User: The target is a PadR family transcriptional regulator from the Bacteroidota/Chlorobiota group: MKETNLGEFQEVILLVILSQENRTYGAEIQRVLKEDLDRTISRGSLHTALTRLEQKGFITSEIGGATRERGGRRKKFFSVSNSGRASLIEAREIRERLWNKVPQVVLKGI

The starting design is an 83-residue minibinder: DPETEKDIEEAFDTFFDDVFEAINKTLFNIEDNPGLSEEEIEAKLEKLFEKLAKAFRDLERDLLRIFRRARRRRRRRRRNRNQ

A model of the two together, with the target as the first chain:
Amino acid sequence: MKETNLGEFQEVILLVILSQENRTYGAEIQRVLKEDLDRTISRGSLHTALTRLEQKGFITSEIGGATRERGGRRKKFFSVSNSGRASLIEAREIRERLWNKVPQVVLKGI
Amino acid sequence: DPETEKDIEEAFDTFFDDVFEAINKTLFNIEDNPGLSEEEIEAKLEKLFEKLAKAFRDLERDLLRIFRRARRRRRRRRRNRNQ
């Protein structure tokens, strides 16, 4: 398995984090996936994906928000790193190059 | 009470985040290092269970704080209504 390549779901998670002002937490990611993309993911599967993205250096995390969030418990917030953004841009560019090679006539049957 | 329900939900969200983080980091560490001895793996699992125990204690503390806060709000609202 090539660990430098982004899978489709990894790309989606990175995009969700960026869409939440590049600072969000697990429950919000889960909610956005369900509400905006109609994708249900278990809490465990999401944390597995987030842990692997952090190991690859594509996201970073920090503990924050407790006093600003109604004095509740601290949450672990995730942000897409520079490396993660670079990987997203590269994946998009590769897809764009391939799409540019697809004749429009072939797509008409969709 | 909607505020209490939200507080409880957040406490459980934090608890599950702590639990899954501990489990995943431990299991990935073991998986990614196949040369670990049984003794090293056992030590890592022992530390995992300590982190899980802490997560349960933190949840208990959070729930107690939430119920104390809700009780104070109910008492304050009752005093204000009687005035």

Where do they meet?

Model: The site includes the target's helical residues R43, G44, H47, T48, T51 and R52, a loop carrying R70 and R73, and the strand residues K75 and K76. The binder's first helix lies along this largely positive surface, and its second helix reaches the loop. All effects on binding here are estimated from modelled structures, and none has been tested experimentally.

User: What does F16Q, in the binder's first helix, do in the opening round?

Model: It is predicted to be neutral. Phenylalanine and glutamine both just graze target R43, so little changes at the interface. The starting design remains the parent sequence, the best so far on which each replacement is made.

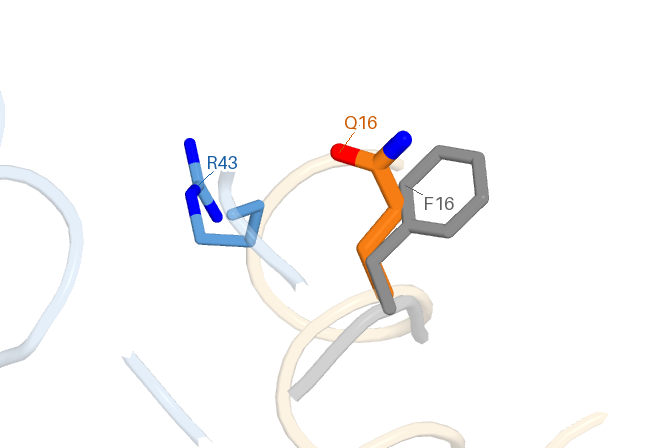
F16Q beside target R43, with the old side chain in gray, the new one in orange and target residues in blue. These views use one predicted model apiece and draw its polar contacts as dashes; the text goes by what most predictions agree on, which may be fewer bonds.

User: What about N24A, further along that helix?

Model: Predicted affinity increases greatly, and N24A enters the parent sequence. Asparagine hydrogen-bonds to target T48 and the H47 backbone and rests against T51, whereas alanine only brushes them. Elsewhere, binder D13 gains a salt bridge to target R31, and binder F16 and D17 settle against target R43 and G26, respectively. A small, helix-favoring residue may let the whole helix seat better, outweighing the lost hydrogen bonds.

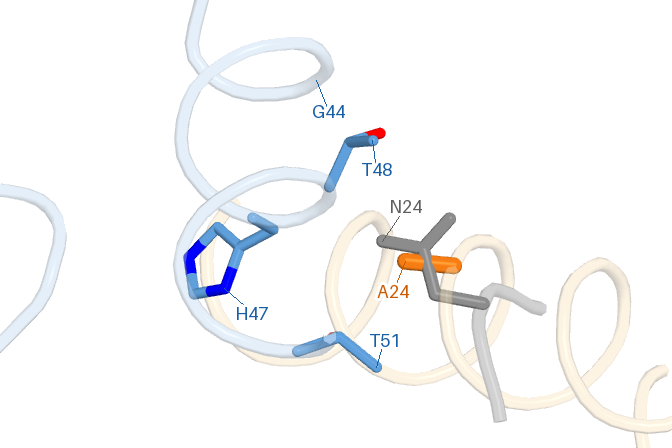
N24A with target G44, H47, T48 and T51.

User: How does F15H fare?

Model: Computed binding goes down sharply, so F15 stays. This first-helix phenylalanine hardly reaches target R73, yet with histidine the binder cannot be placed reliably. So slight a contact does not explain the loss; perhaps the hydrophobic ring supports the binder's own fold.

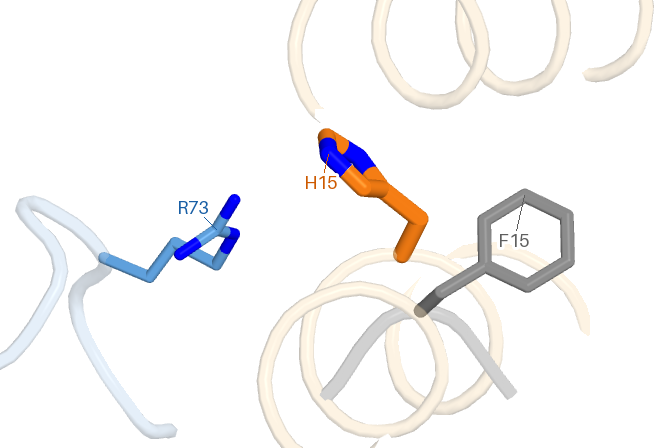
F15H near target R73.

User: And K6R with E10R, near the start of the first helix?

Model: The pair is predicted to be strongly deleterious and is dropped. Binder K6 has no stable partner, while E10 forms a salt bridge with target R70. With both arginines, no dependable binding arrangement emerges. Reversing a charge beside target R70 plausibly causes repulsion, but this round cannot separate the replacements.

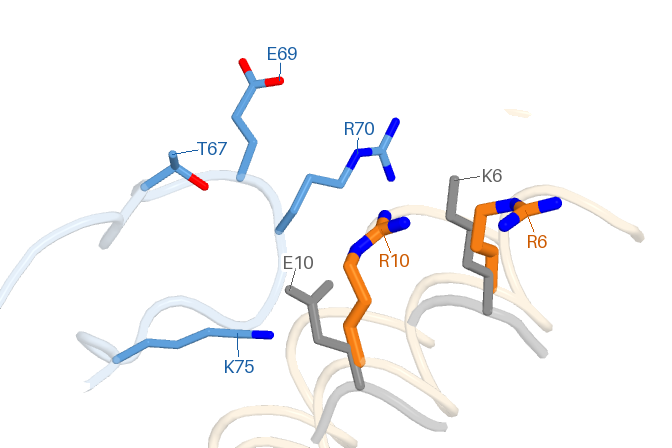
K6R and E10R with target T67, E69, R70 and K75.

User: What happens with K25D?

Model: The modelled interaction gets weaker, and K25 is retained. This first-helix lysine pairs with target E54, despite lying near the positive target K76. Aspartate merely skims target T51 and K76, so it probably gives up a useful salt bridge without making another.

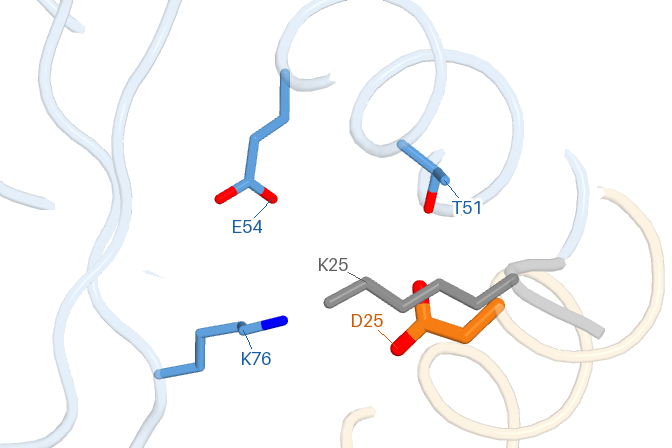
K25D with target T51, E54 and K76.

User: What does K6E do?

Model: Predicted affinity is essentially unchanged, and the parent sequence keeps K6. The lysine has no lasting contact, and glutamate only grazes target R70. A complementary charge seems to offer little at such a peripheral position.

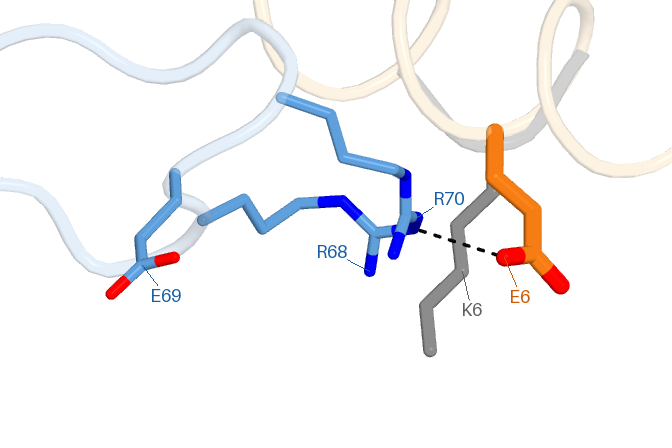
K6E with target R68, E69 and R70.

User: And D62E, in the binder's second helix?

Model: The modelled interface deteriorates, so D62 stays. Aspartate lies against target R73 and forms a salt bridge with it, while glutamate rests on target G72 instead. The charge is the same, which suggests that the extra methylene misplaces the carboxylate.

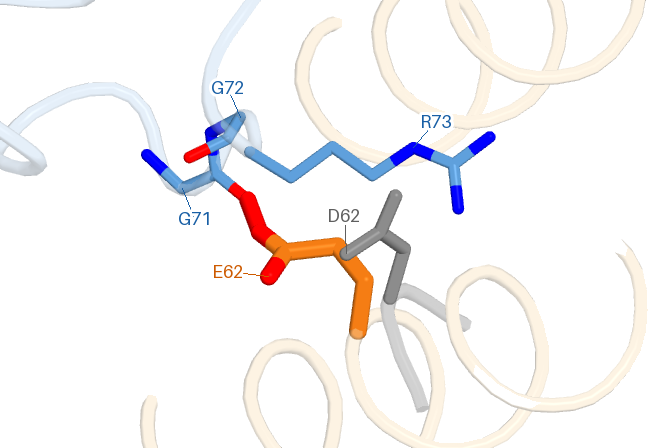
D62E with target G71, G72 and R73.

User: How about D58R on the same helix?

Model: Predicted affinity decreases steeply, and the replacement is discarded. Binder D58 also makes a close ion pair with target R73, and the arginine variant has no reliable placement. Putting a positive side chain there probably turns attraction into repulsion.

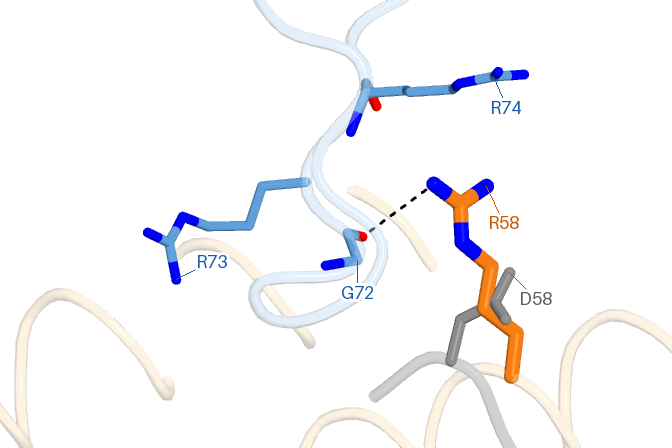
D58R with target G72, R73 and R74.

User: What comes of E10Q?

Model: The modelled interaction gets much weaker, so E10 remains. Glutamine leans on target K75 in place of the glutamate's salt bridge to target R70, and binder E21 loses its packing against target H47. Since the two side chains are similar in size, the negative charge is likely what matters.

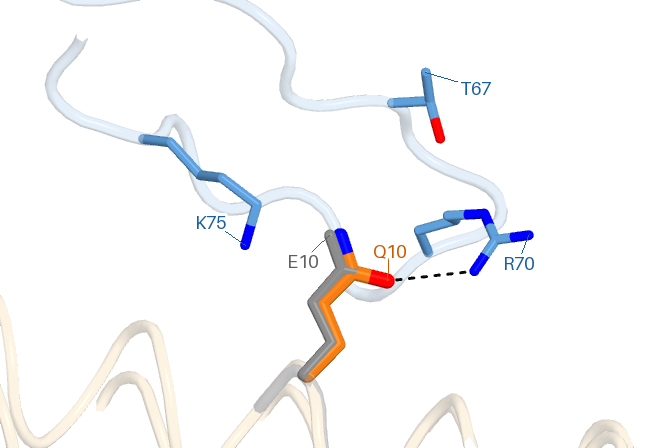
E10Q with target T67, R70 and K75.

User: And D18I, midway along the first helix?

Model: It is predicted to be highly deleterious and is not kept. Aspartate forms a salt bridge with target R73, whereas isoleucine finds no consistent partner. Binder A24 and K25 gain packing against target T51, but binder D13 loses its bridge to target R31, and binder D17 loses contacts with target G26 and A27. Removing this charge appears to disturb how the helix sits.

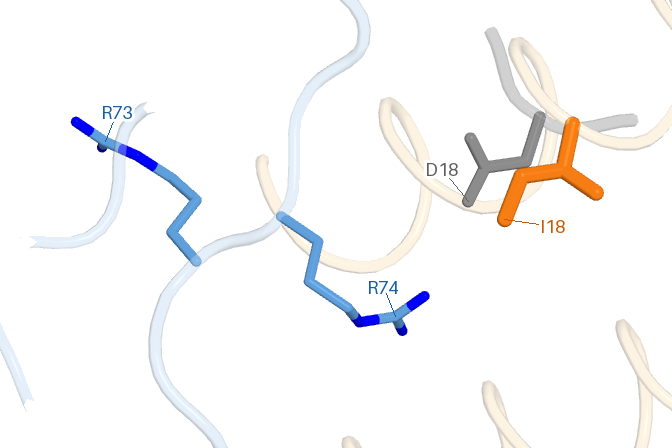
D18I with target R73 and R74.

User: What is the effect of E21H?

Model: Computed binding holds about level, leaving the parent sequence as it is. This first-helix glutamate lies against target H47 and K76, attracting K76 but sitting near the negative target E54. Histidine keeps that packing and adds target F78, and binder K25 is no longer close to target K76. Extra packing and less repulsion may offset the lost salt bridge.

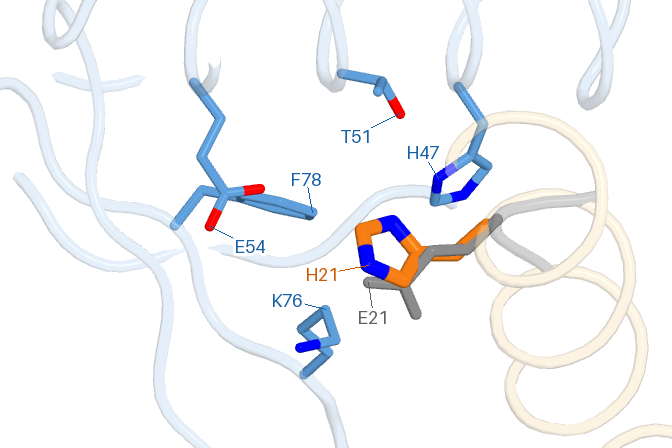
E21H with target H47, T51, E54, K76 and F78.

User: Suppose F16Q returns, together with K54L in the second helix?

Model: The modelled interface improves, and both replacements join the parent sequence. Binder Q16 rests against target R43, as F16 does in the parent, and adds a hydrogen bond to it. Neither lysine nor leucine at binder position 54 holds a target contact, and binder R69 comes near the like-charged target R70.

The hydrogen bond may help, or leucine may stabilize the binder's helices. F16Q is predicted to be neutral in the starting design, but that design lacks N24A, so neither replacement can take the credit alone.

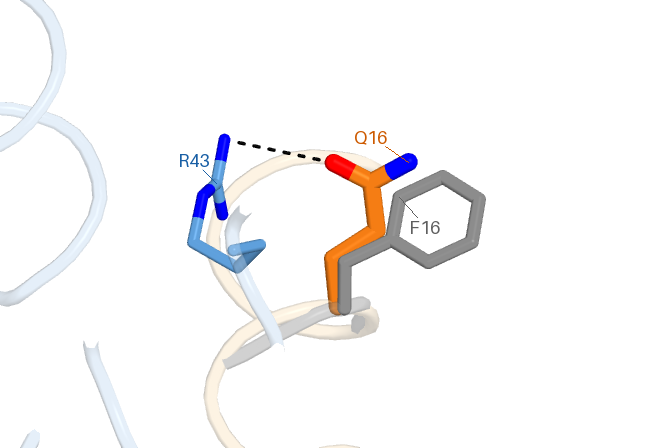
F16Q beside target R43.

User: How does T14F turn out?

Model: Predicted affinity decreases, so T14 stays. This first-helix threonine contacts target R73, while phenylalanine spreads across target R73, R74 and K75, and binder A24 and F28 gain packing too. However, binder Q16 loses its hydrogen bond to target R43, and binder D17 loses both its hydrogen bond and its packing with target G26. The bulky ring may pry the helix away from these polar partners.

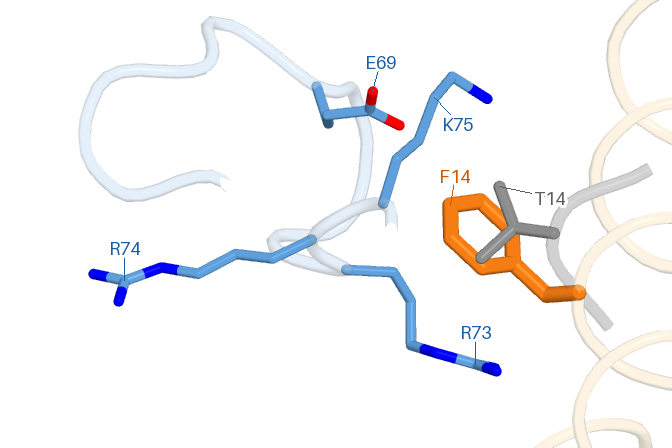
T14F with target E69, R73, R74 and K75.

User: And F28V, toward the end of the first helix?

Model: Computed binding goes up, and V28 is carried forward. Valine keeps the ring's contacts with target T51 and R52 but gives up T48. Binder A24 now nestles against target H47 and binder E31 gains a salt bridge to target R52, although binder D62 stops packing against target R73. The smaller hydrophobic group seems to let its neighbors approach more closely.

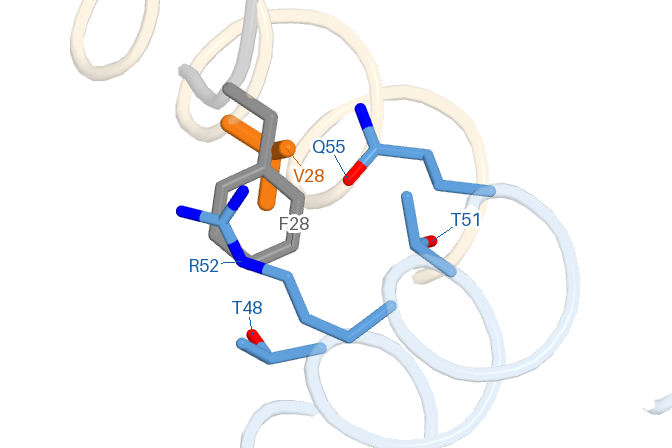
F28V with target T48, T51, R52 and Q55.

User: What does K25R change?

Model: The modelled interaction is about as strong as before, so K25 remains. Both side chains form a salt bridge with target E54 and lie near target K76. Alongside K25D, this suggests that positive charge counts for more here than exact shape.

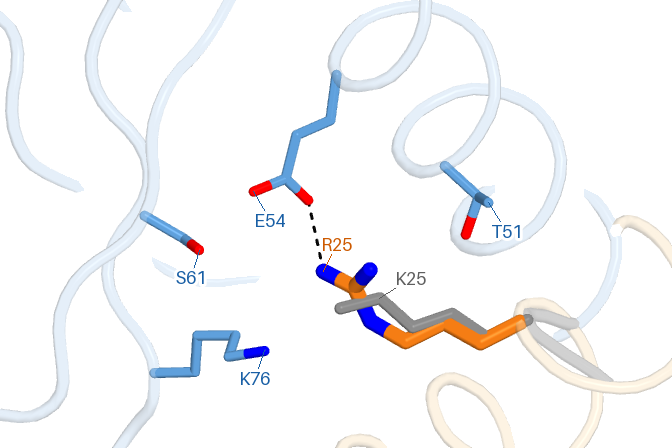
K25R with target T51, E54, S61 and K76.

User: What about a round combining D32S in the first helix with D62R in the second?

Model: The modelled interface deteriorates severely, and neither is adopted. Serine preserves the aspartate's hydrogen bond to target Q55 but loses its salt bridge to target R52. Binder D62 hydrogen-bonds to the target G72 backbone, whereas arginine only skims target G71 and R73. The binder also shifts, losing the contacts of its Q16 with target R43 and its D13 with target A27. Added positive charge probably suits this basic surface poorly, though each replacement's share is unknown.

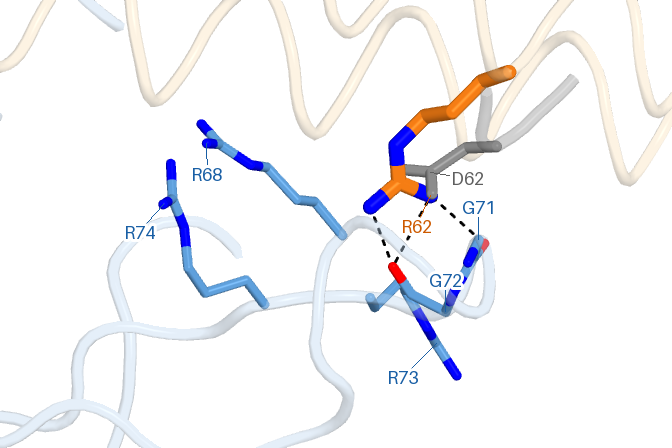
D62R with target R68, G71, G72, R73 and R74.

User: Which design comes out best overall?

Model: The one carrying F16Q, N24A, F28V and K54L, which has a confidently modelled interface and far stronger predicted binding than the start: DPETEKDIEEAFDTFQDDVFEAIAKTLVNIEDNPGLSEEEIEAKLEKLFEKLALAFRDLERDLLRIFRRARRRRRRRRRNRNQ

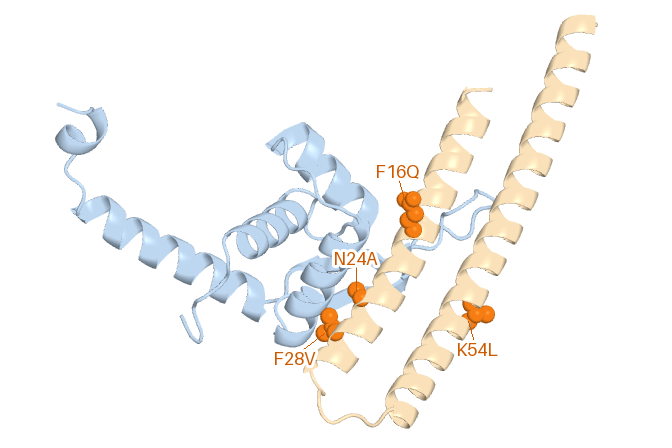
The final complex, with the target in pale blue, the binder in pale orange and side chains that differ from the start as orange spheres.

User: So what does this target want from a binder?

Model: The predictions favor an acidic helix with a compact packing surface. Binder D13 and D17 form salt bridges with target R43, which also hydrogen-bonds to binder Q16. Binder D17 further hydrogen-bonds to target H47 and the G26 and A27 backbone, while binder F20 covers target R43, G44 and H47. Further along, binder E31 and D32 pair with target R52. Of these, binder positions 13, 17, 20 and 31 are never varied, so their roles rest on contacts alone.

On the binder, the models prefer a small residue at 24, a modest hydrophobic one at 28 and a positive one at 25, facing target E54. Position 21 accepts glutamate or histidine, and Q16 with L54 is favored as a pair.

They also favor keeping binder F15 and the acids E10, D18, D58 and D62, although the salt bridges from those acids to target R70 and R73 do not persist in the final model. The changes to avoid are removing or reversing those charges, lengthening D62, making position 25 acidic and putting a bulky ring at position 14.